Side-chain changes in a minibinder for a Paenibacillus DUF309 protein

The target is a DUF309 domain-containing protein from Paenibacillus.

Target sequence: MIDYPEPYLDYLIEFHVTRDYFECHEILEEYWKEQGPQDPLSHTWVGLIQIAVGQYHHRRRNVQGALKMFSQALNRLKLDHLELLGLDGSALIGIVAEKRRQLEEEGAGAAAFSDFNLPIRDASLLGKCFAKGEQIQAAWGMPSRLEEAKLIHRHTLRDRSDVIAARLAAAAARKGHSNR

Starting minibinder sequence: QSDEDLRDFVDIAKAKLYDIMHPIIKKLQKIIKELKEEGEEENKEEIERLEEILFDIMNGFDNAYFDLESLEYQ

The predicted pose of the binder on its target:
């Protein structure tokens, strides 16, 4: 019986529903710190964090930051760990490698940003994500709203209110889970 | 104990980076806003130049923030 951590479900929901890649990073980094270096998936959590941060940078047109994060993620992602997490590991590594290639080939401003979905192999993982809210399945995979992405880009690190709101939203999404 | 020291260093550095950069970015945004209110078409070239500089500063801030976090990942 696969038992996926609640923060991993929340990461997947933010990644596929809200496209809030900064929040993806906040959620999973908090979990990674709580688990500590003894967690056998420690490097894989960091790899997933870096995929989200790569998307955050790319959507903000920070090609240098995106390239760095995807490259580092590729060094950390392990096939067997990704499959343990219910993902198609080969497909994910391929997607991230293609994102890196596009950023390298097209240079500082040529590569167009696009969202992508993490390739989930375990149908029960999807089912657990969908069970967390009525609209999650219907919204799964919707593309970034360009206007919201611009606003998030301009305000994410300039206003602590956005960070605080994101933490409160993540805590609310984890109903019955202590975040303190 | 060196891991705990590194984590404390990173936490403090991120906080200090935010405290320094946030007011600077807000001031630059205000300068651009005032130029637009004064005369957006008349000041078009200066507005575009400052907006490009602001974009680069914000990207540098983001890059530094996540680079600091990467120290913990080792």
């Amino acid at each position: 019986m696969i038992d996926y951590p609640e923060p991993y479900l929340d990461y997947l929901i933010e990644f596929h529903v809200t496209r809030d890649y900064f929040e993806c990073h906040e959620i999973l980094e908090e979990y990674w710190k709580e688990q500590g270096p003894q967690d056998p998936l420690s490097h894989t959590w960091v790899g997933l964090i870096q995929i989200a941060v790569g998307q955050y940078h790319h959507r903000r047109r920070n090609v240098q930051g995106a390239l760095k994060m995807f490259s580092q993620a590729l060094n950390r992602l392990k096939l067997d760990h990704l499959e343990l997490l219910g993902l198609d590991g080969s497909a994910l590594i391929g997607i991230v490698a293609e994102k890196r290639r596009q950023l390298e080939e097209e240079g500082a401003g040529a590569a167009a940003f696009s969202d992508f979905n993490l390739p989930i192999r375990d149908a029960s993982l999807l089912g657990k994500c969908f069970a967390k809210g009525e609209q999650i399945q219907a919204a799964w995979g919707m593309p970034s709203r360009l206007e919201e992405a611009k606003l998030i880009h301009r305000h994410t690190l300039r206003d602590r209110s956005d960070v605080i709101a994101a933490r409160l939203a993540a805590a609310a999404a984890r109903k019955g889970h202590s975040n303190r | 104990q060196s891991d705990e020291d590194l984590r404390d260093f990173v936490d403090i550095a991120k906080a200090k980076l935010y405290d320094i950069m946030h007011p600077i970015i807000k001031k630059l945004q205000k300068i651009i806003k005032e130029l637009k209110e004064e005369g957006e078409e008349e000041n078009k070239e200066e507005i575009e130049r400052l907006e490009e500089i602001l974009f680069d500063i914000m990207n540098g801030f983001d890059n530094a923030y996540f680079d600091l976090e990467s120290l913990e990942y080792q």

Every structure and binding change described here is a computational prediction, not an experimental observation.

The first trial changes Ser70 to Glu in the binder's second helix, and the predicted effect on binding is favorable. The small serine only grazes the target's Gln50, Met69 and Gln72. Glutamate makes a hydrogen bond to the target's Gln50 and a salt bridge with its Arg76, so extra reach and a negative charge both seem to suit this spot. Glu70 is carried forward in the template, the best design so far and the one on which each new trial is built.

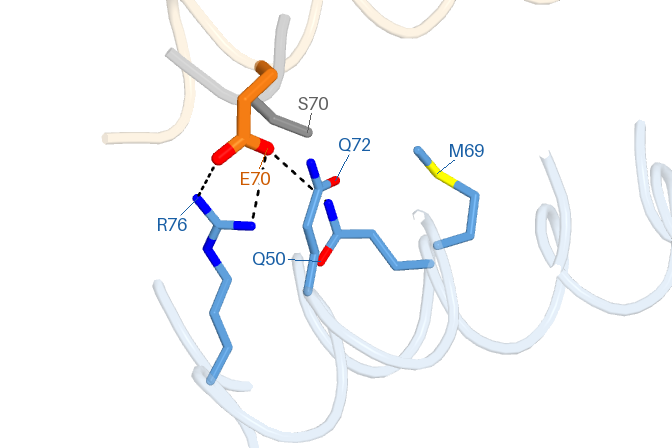
Binder Ser70 to Glu, with the old side chain in gray, the new one in orange, and target residues Gln50, Met69, Gln72 and Arg76 in blue. Here and below, any dashes link polar atoms that lie close in one sampled model; the description keeps to bonds found in a majority of the models.

The variant combining Ile25 to Leu in the binder's first helix with Glu69 to Thr in its second is predicted to bind the target far worse. Ile25 rests against the target's Thr156, which leucine hardly reaches. Glu69 lies against the target's His25 and hydrogen bonds to it, whereas the shorter threonine leaves His25 and only brushes the target's Glu29.

Removing a negative charge from beside that glutamate is not enough to compensate, nor is new packing of binder Gln29 on target Leu157 and binder Phe55 on target Arg60. Losing His25 is a plausible cost, but the two mutations cannot be judged separately here. Neither is kept.

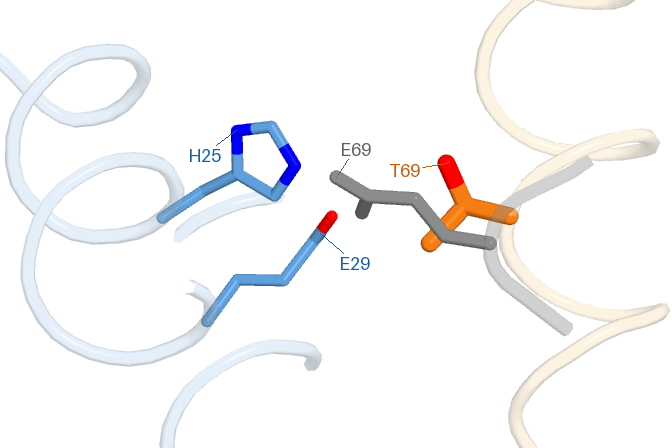
Binder Glu69 to Thr, beside the target's His25 and Glu29.

The next trial evaluates Glu70 to Tyr. This binder is expected to bind more weakly than the template. The aromatic ring settles against the target's Gln72 and gives up the hydrogen bond to Gln50 and the salt bridge with Arg76. Nearby, binder Tyr73 gains a backbone hydrogen bond with target Arg76 but loses its hydrogen bond to target Glu29. Packing appears to be a poor trade for glutamate's polar contacts, and Glu70 stays.

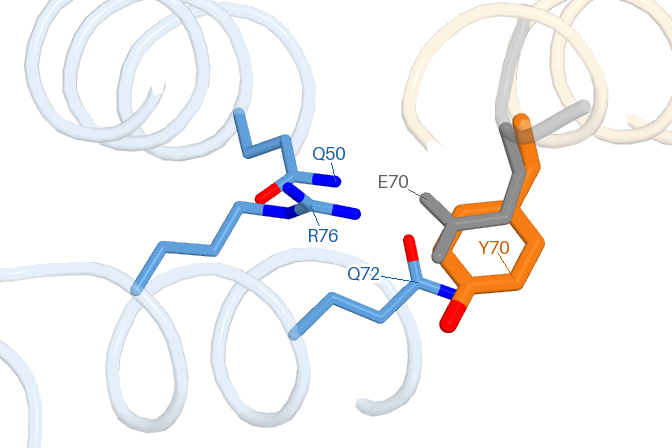
Binder Glu70 to Tyr, with the target's Gln50, Gln72 and Arg76.

For Glu70 to Gln, the computed verdict on binding is unfavorable. Glutamine is almost the same size and shape as glutamate but has no charge, which makes this a useful comparison. It hydrogen bonds to the target's Gln72 in place of Gln50 and cannot form the salt bridge with Arg76. This suggests that length alone is insufficient and that the charge helps hold the side chain between its partners. The template is unchanged.

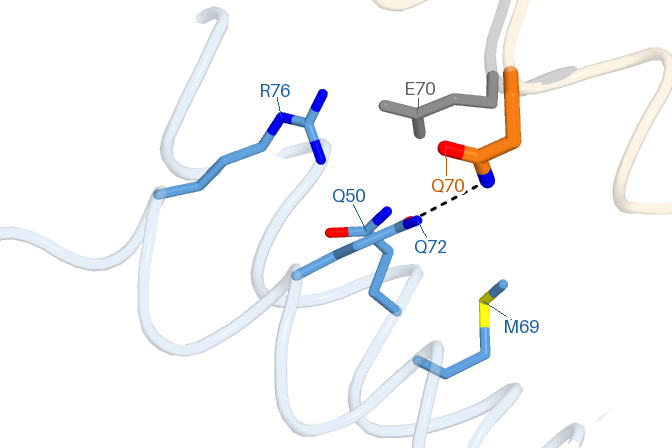
Binder Glu70 to Gln, among the target's Gln50, Met69, Gln72 and Arg76.

The Tyr65 to Thr variant, altered in the second helix, is predicted to bind the target about as well as the template. Tyrosine leans on the target's His155 and hydrogen bonds to its Arg167, while threonine keeps only the His155 contact. Apparently neither the large ring nor that hydrogen bond is essential, a reminder that a visible contact need not contribute much. With no clear gain, the template retains Tyr65.

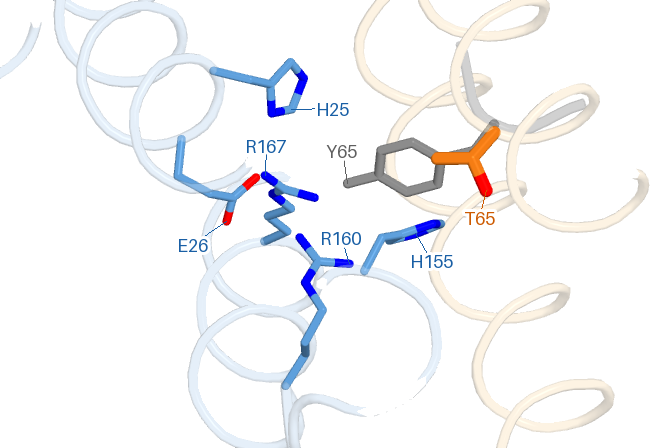
Binder Tyr65 to Thr, with target residues including His155, Arg160 and Arg167.

Next comes Tyr73 to Ile, at the end of the second helix. This binder is modelled as binding far more weakly than the template. Tyrosine lies against the target's Glu29, Trp32 and Val46 and hydrogen bonds to Glu29. Isoleucine still meets Val46 and picks up the target's Arg76, but loses Trp32 and Glu29.

The effect spreads to binder Glu70, which exchanges its target partners Gln50 and Arg76 for a salt bridge with Lys68 and a hydrogen bond to Gln72. A short, branched hydrophobic residue seems unable to replace a broad ring with a polar tip, and the shift at Glu70 may add to the cost. Tyr73 stays.

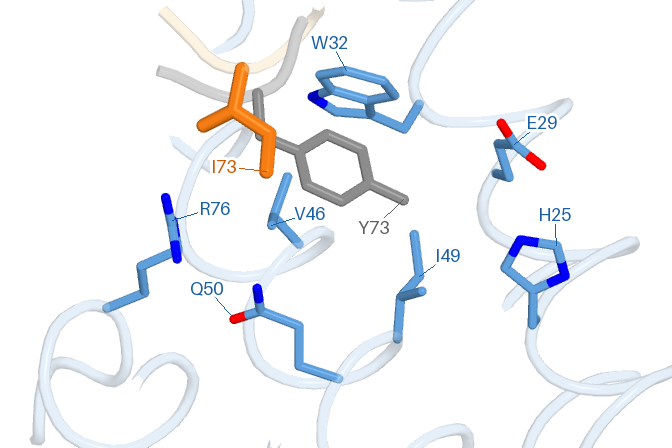
Binder Tyr73 to Ile, with target residues including Glu29, Trp32, Val46 and Arg76.

Looking at Asp62 to Leu together with Tyr65 to Glu, both in the second helix, the predicted verdict is strongly unfavorable. In the template, Asp62 sits against the target's Tyr56, hydrogen bonds to Tyr56 and His155, and forms a salt bridge with Arg60. Tyr65 contacts the target's His155 and Arg167.

The variant cannot be placed reliably on the target, so its new contacts are unknown. Leucine's side chain can make none of aspartate's polar bonds, which makes it a suspect. Still, tolerance of threonine at binder position 65 does not imply tolerance of glutamate, and either mutation could be responsible. Both are dropped.

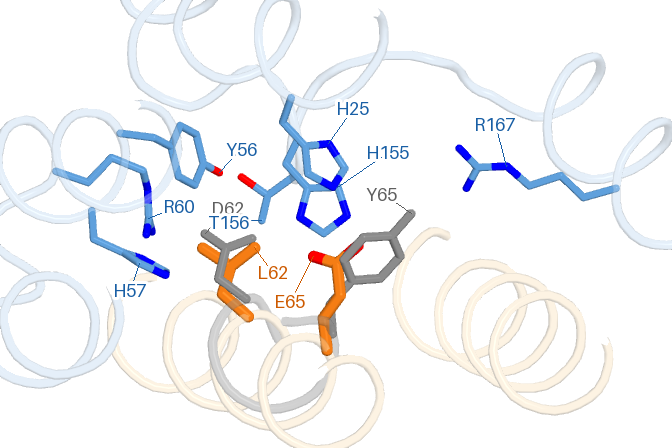
Binder Asp62 to Leu and Tyr65 to Glu, laid onto the template's pose near the target's Tyr56, Arg60, His155 and Arg167.

The Lys26 to Tyr variant, changed in the first helix, is expected to bind about as well as the template. Lysine only skims the target's Leu157, and tyrosine finds no consistent partner. The position seems to lie at the fringe of the interface, where an aromatic ring has little to act on. Lys26 remains.

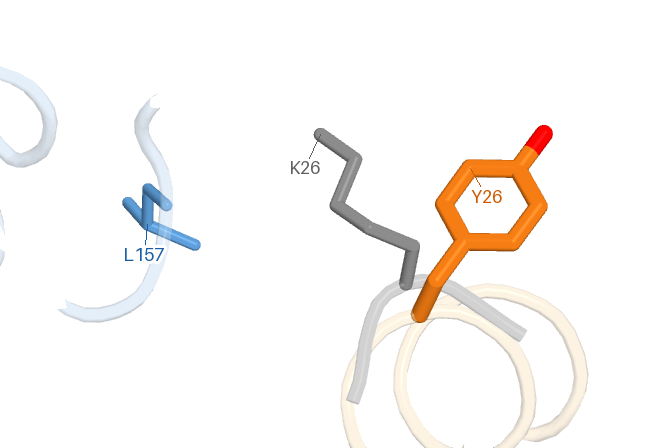
Binder Lys26 to Tyr, near the target's Leu157.

Another trial tests Phe66 to Ile in the second helix. This binder's predicted binding is far weaker than the template's. The phenylalanine ring nestles among the target's Phe22, His25, Val53, Tyr56 and His57, a largely aromatic pocket. No dependable bound arrangement emerges for the variant. Isoleucine is hydrophobic too, but it is smaller and branches near the backbone, so it probably cannot fill the space as a flat ring does. The template keeps Phe66.

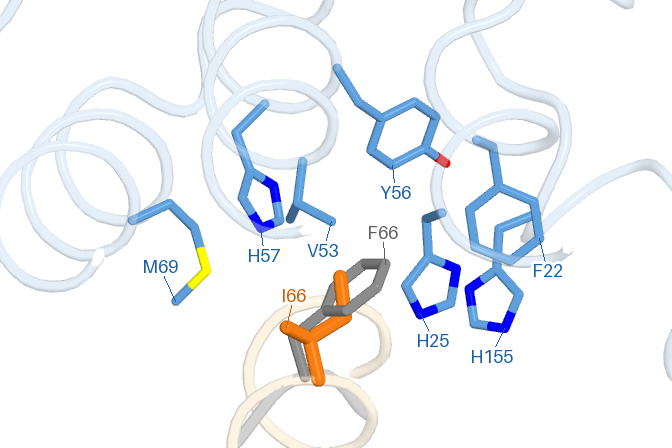
Binder Phe66 to Ile, with target residues including Phe22, His25, Val53, Tyr56 and His57.

With Phe66 to Val, the computed binding verdict is heavily unfavorable. Valine is smaller still, and again the binder's position on the target is too uncertain to give contacts. Together with the isoleucine result, this suggests that the pocket needs the size and shape of the ring as well as its hydrophobicity. Phe66 is again retained.

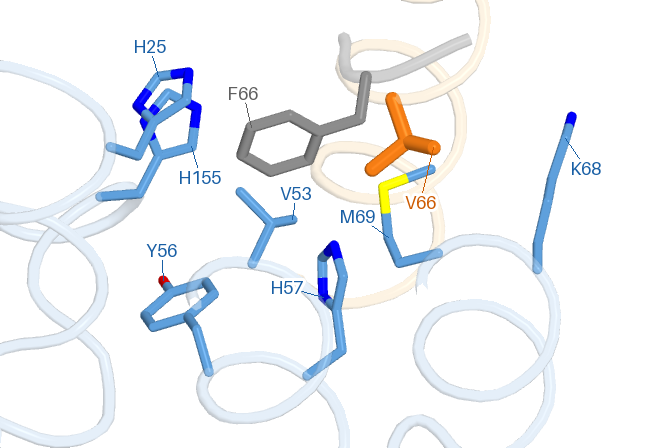
Binder Phe66 to Val, with target residues including His25, Val53, Tyr56 and His57.

The variant pairing Glu69 to Met with Tyr73 to Arg, one helical turn apart, is predicted to bind the target much worse. Methionine stays against the target's His25 and also packs against Glu29 without charge repulsion, but it loses the hydrogen bond to His25. Arginine preserves tyrosine's contact with the target's Trp32 and Val46, yet loses both the packing and the hydrogen bond with Glu29, and forms no salt bridge there despite its positive charge. Since much of the packing survives, the missing hydrogen bonds may matter, although the blame cannot be assigned to either mutation. Neither enters the template.

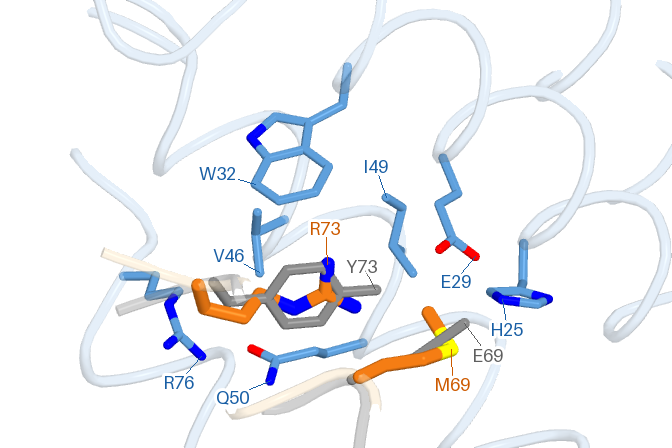
Binder Glu69 to Met and Tyr73 to Arg, with target residues including His25, Glu29, Trp32 and Val46.

Phe61 to Tyr and Glu70 to Asp, both in the second helix, are evaluated together. This binder is computed to bind more weakly than the template. Tyr61 rests on the target's His155 and Thr156 just as phenylalanine does. Asp70 keeps the salt bridge with the target's Arg76 but loses the hydrogen bond to Gln50, perhaps because it is one carbon shorter.

Other contacts also disappear: the hydrogen bond from binder Tyr18 to the backbone of target Arg158, the packing of binder Ile25 on target Thr156, and the hydrogen bond from binder Tyr73 to target Glu29. The result fits a need for reach as well as charge at position 70, though Tyr61 may contribute. The template stands.

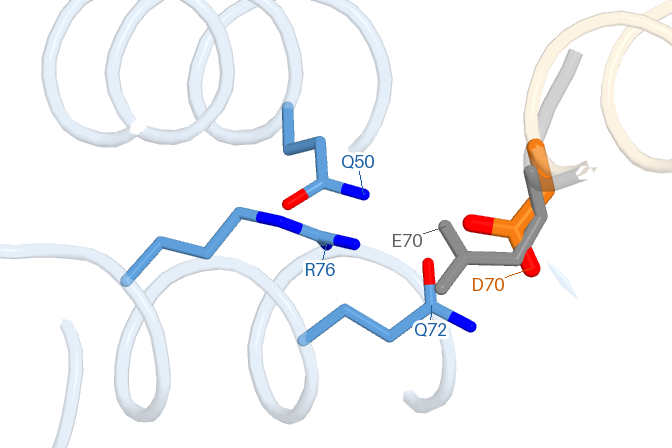
Binder Glu70 to Asp, with the target's Gln50, Gln72 and Arg76.

For Gln29 to Leu in the binder's first helix, combined with Glu70 to Tyr, the predicted verdict is unfavorable. Glutamine makes only glancing contact with the target's Leu157, while leucine finds a hydrophobic partner in the target's Ile164. Tyr70 behaves as it does alone, lying against target Gln72 without the bonds to Gln50 and Arg76, and binder Tyr73 again loses its hydrogen bond to target Glu29. Because Tyr70 is unfavorable by itself, it is the likely cause, and Leu29 does not rescue it. Both mutations are set aside.

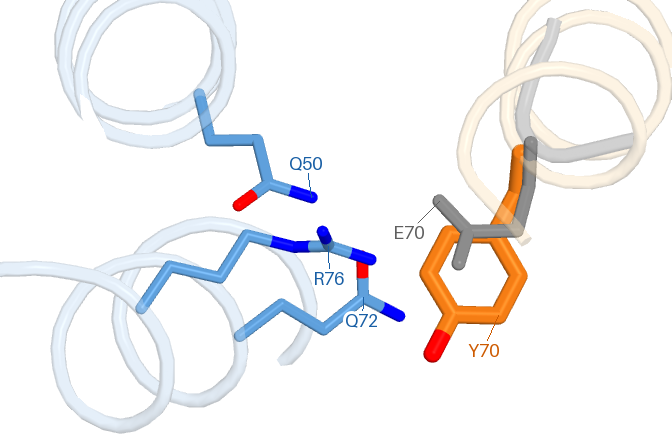
Binder Glu70 to Tyr, with the template laid onto the variant's pose beside the target's Gln50, Gln72 and Arg76.

The Glu72 to Met variant, altered near the end of the binder's second helix, is predicted to bind the target better. Glutamate touches the target's Trp32 but puts its negative charge close to the target's Glu29. Methionine keeps the Trp32 contact and also packs against Glu29 and Lys33. A flexible, uncharged side chain probably helps both by relieving repulsion and by covering this surface more fully. Met72 joins Glu70 in the template.

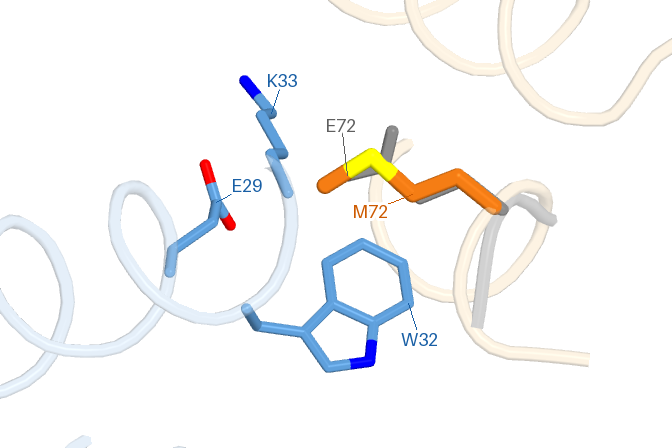
Binder Glu72 to Met, with the target's Glu29, Trp32 and Lys33.

The next trial evaluates Asp3 to Asn with Arg7 to Ile, near the start of the first helix. This binder is expected to bind more strongly than the updated template. Binder residue 3 only grazes the target's Pro37, before and after. Arg7 lies against the target's Trp32 and Lys33 and hydrogen bonds to the Lys33 backbone. Isoleucine keeps the packing without that bond, and binder Ala15 loses its contact with target Leu168.

These contacts do not explain the gain. Removing a positive charge near the target's Lys33 might help, but neither mutation is tested alone. Both are carried forward.

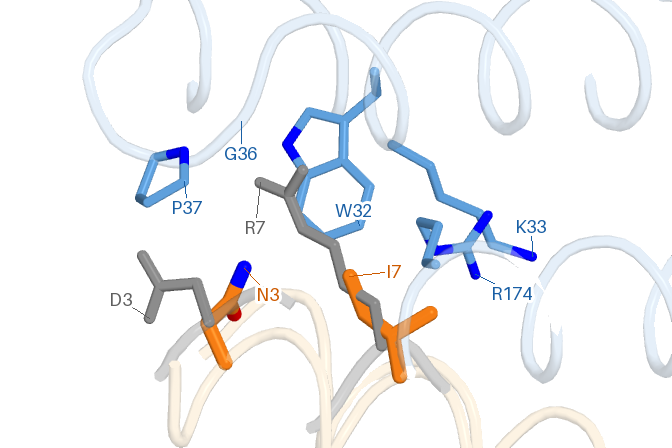
Binder Asp3 to Asn and Arg7 to Ile, with target residues including Trp32, Lys33 and Pro37.

The best design overall carries Asp3 to Asn, Arg7 to Ile, Ser70 to Glu and Glu72 to Met. It is predicted to bind far better than the starting design, and its interface is modelled with confidence.

Final sequence: QSNEDLIDFVDIAKAKLYDIMHPIIKKLQKIIKELKEEGEEENKEEIERLEEILFDIMNGFDNAYFDLEELMYQ

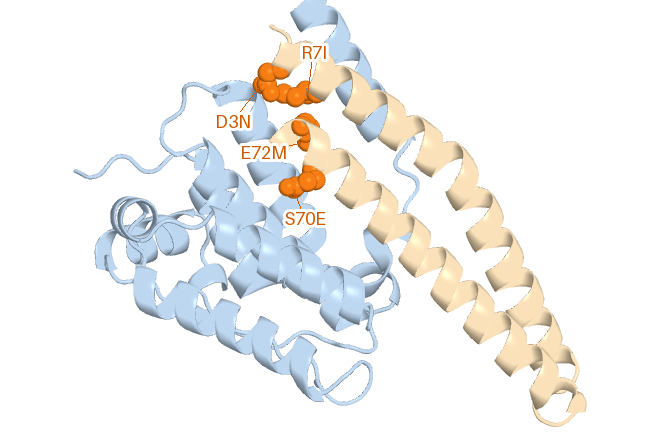
The whole final complex, with the target in pale blue, the binder in pale orange, and the side chains that differ from the start as orange spheres.

Against this target, the predictions favor a binder anchored by its second helix. They call for phenylalanine at position 66, in the pocket formed by the target's Phe22, His25, Val53, Tyr56 and His57, and for tyrosine at 73, covering the target's Trp32 and Val46 while bonding to Glu29. Position 70 does best with glutamate, which has the length and charge to engage both target Gln50 and Arg76. Position 72 does better with uncharged methionine beside target Glu29 and Trp32. Binder Ile7 also rests on Trp32, though its benefit is seen only together with Asn3.

The binder's Asp62, facing target Tyr56 and Arg60, and its Glu69, facing target His25, look worth preserving, with the caveat that each is changed only alongside another mutation. Binder positions 26 and 65 appear more forgiving, at least toward tyrosine and threonine respectively. The predictions argue against small branched residues in place of the rings at 66 and 73, against neutral residues at 70, and against a negative charge at 72.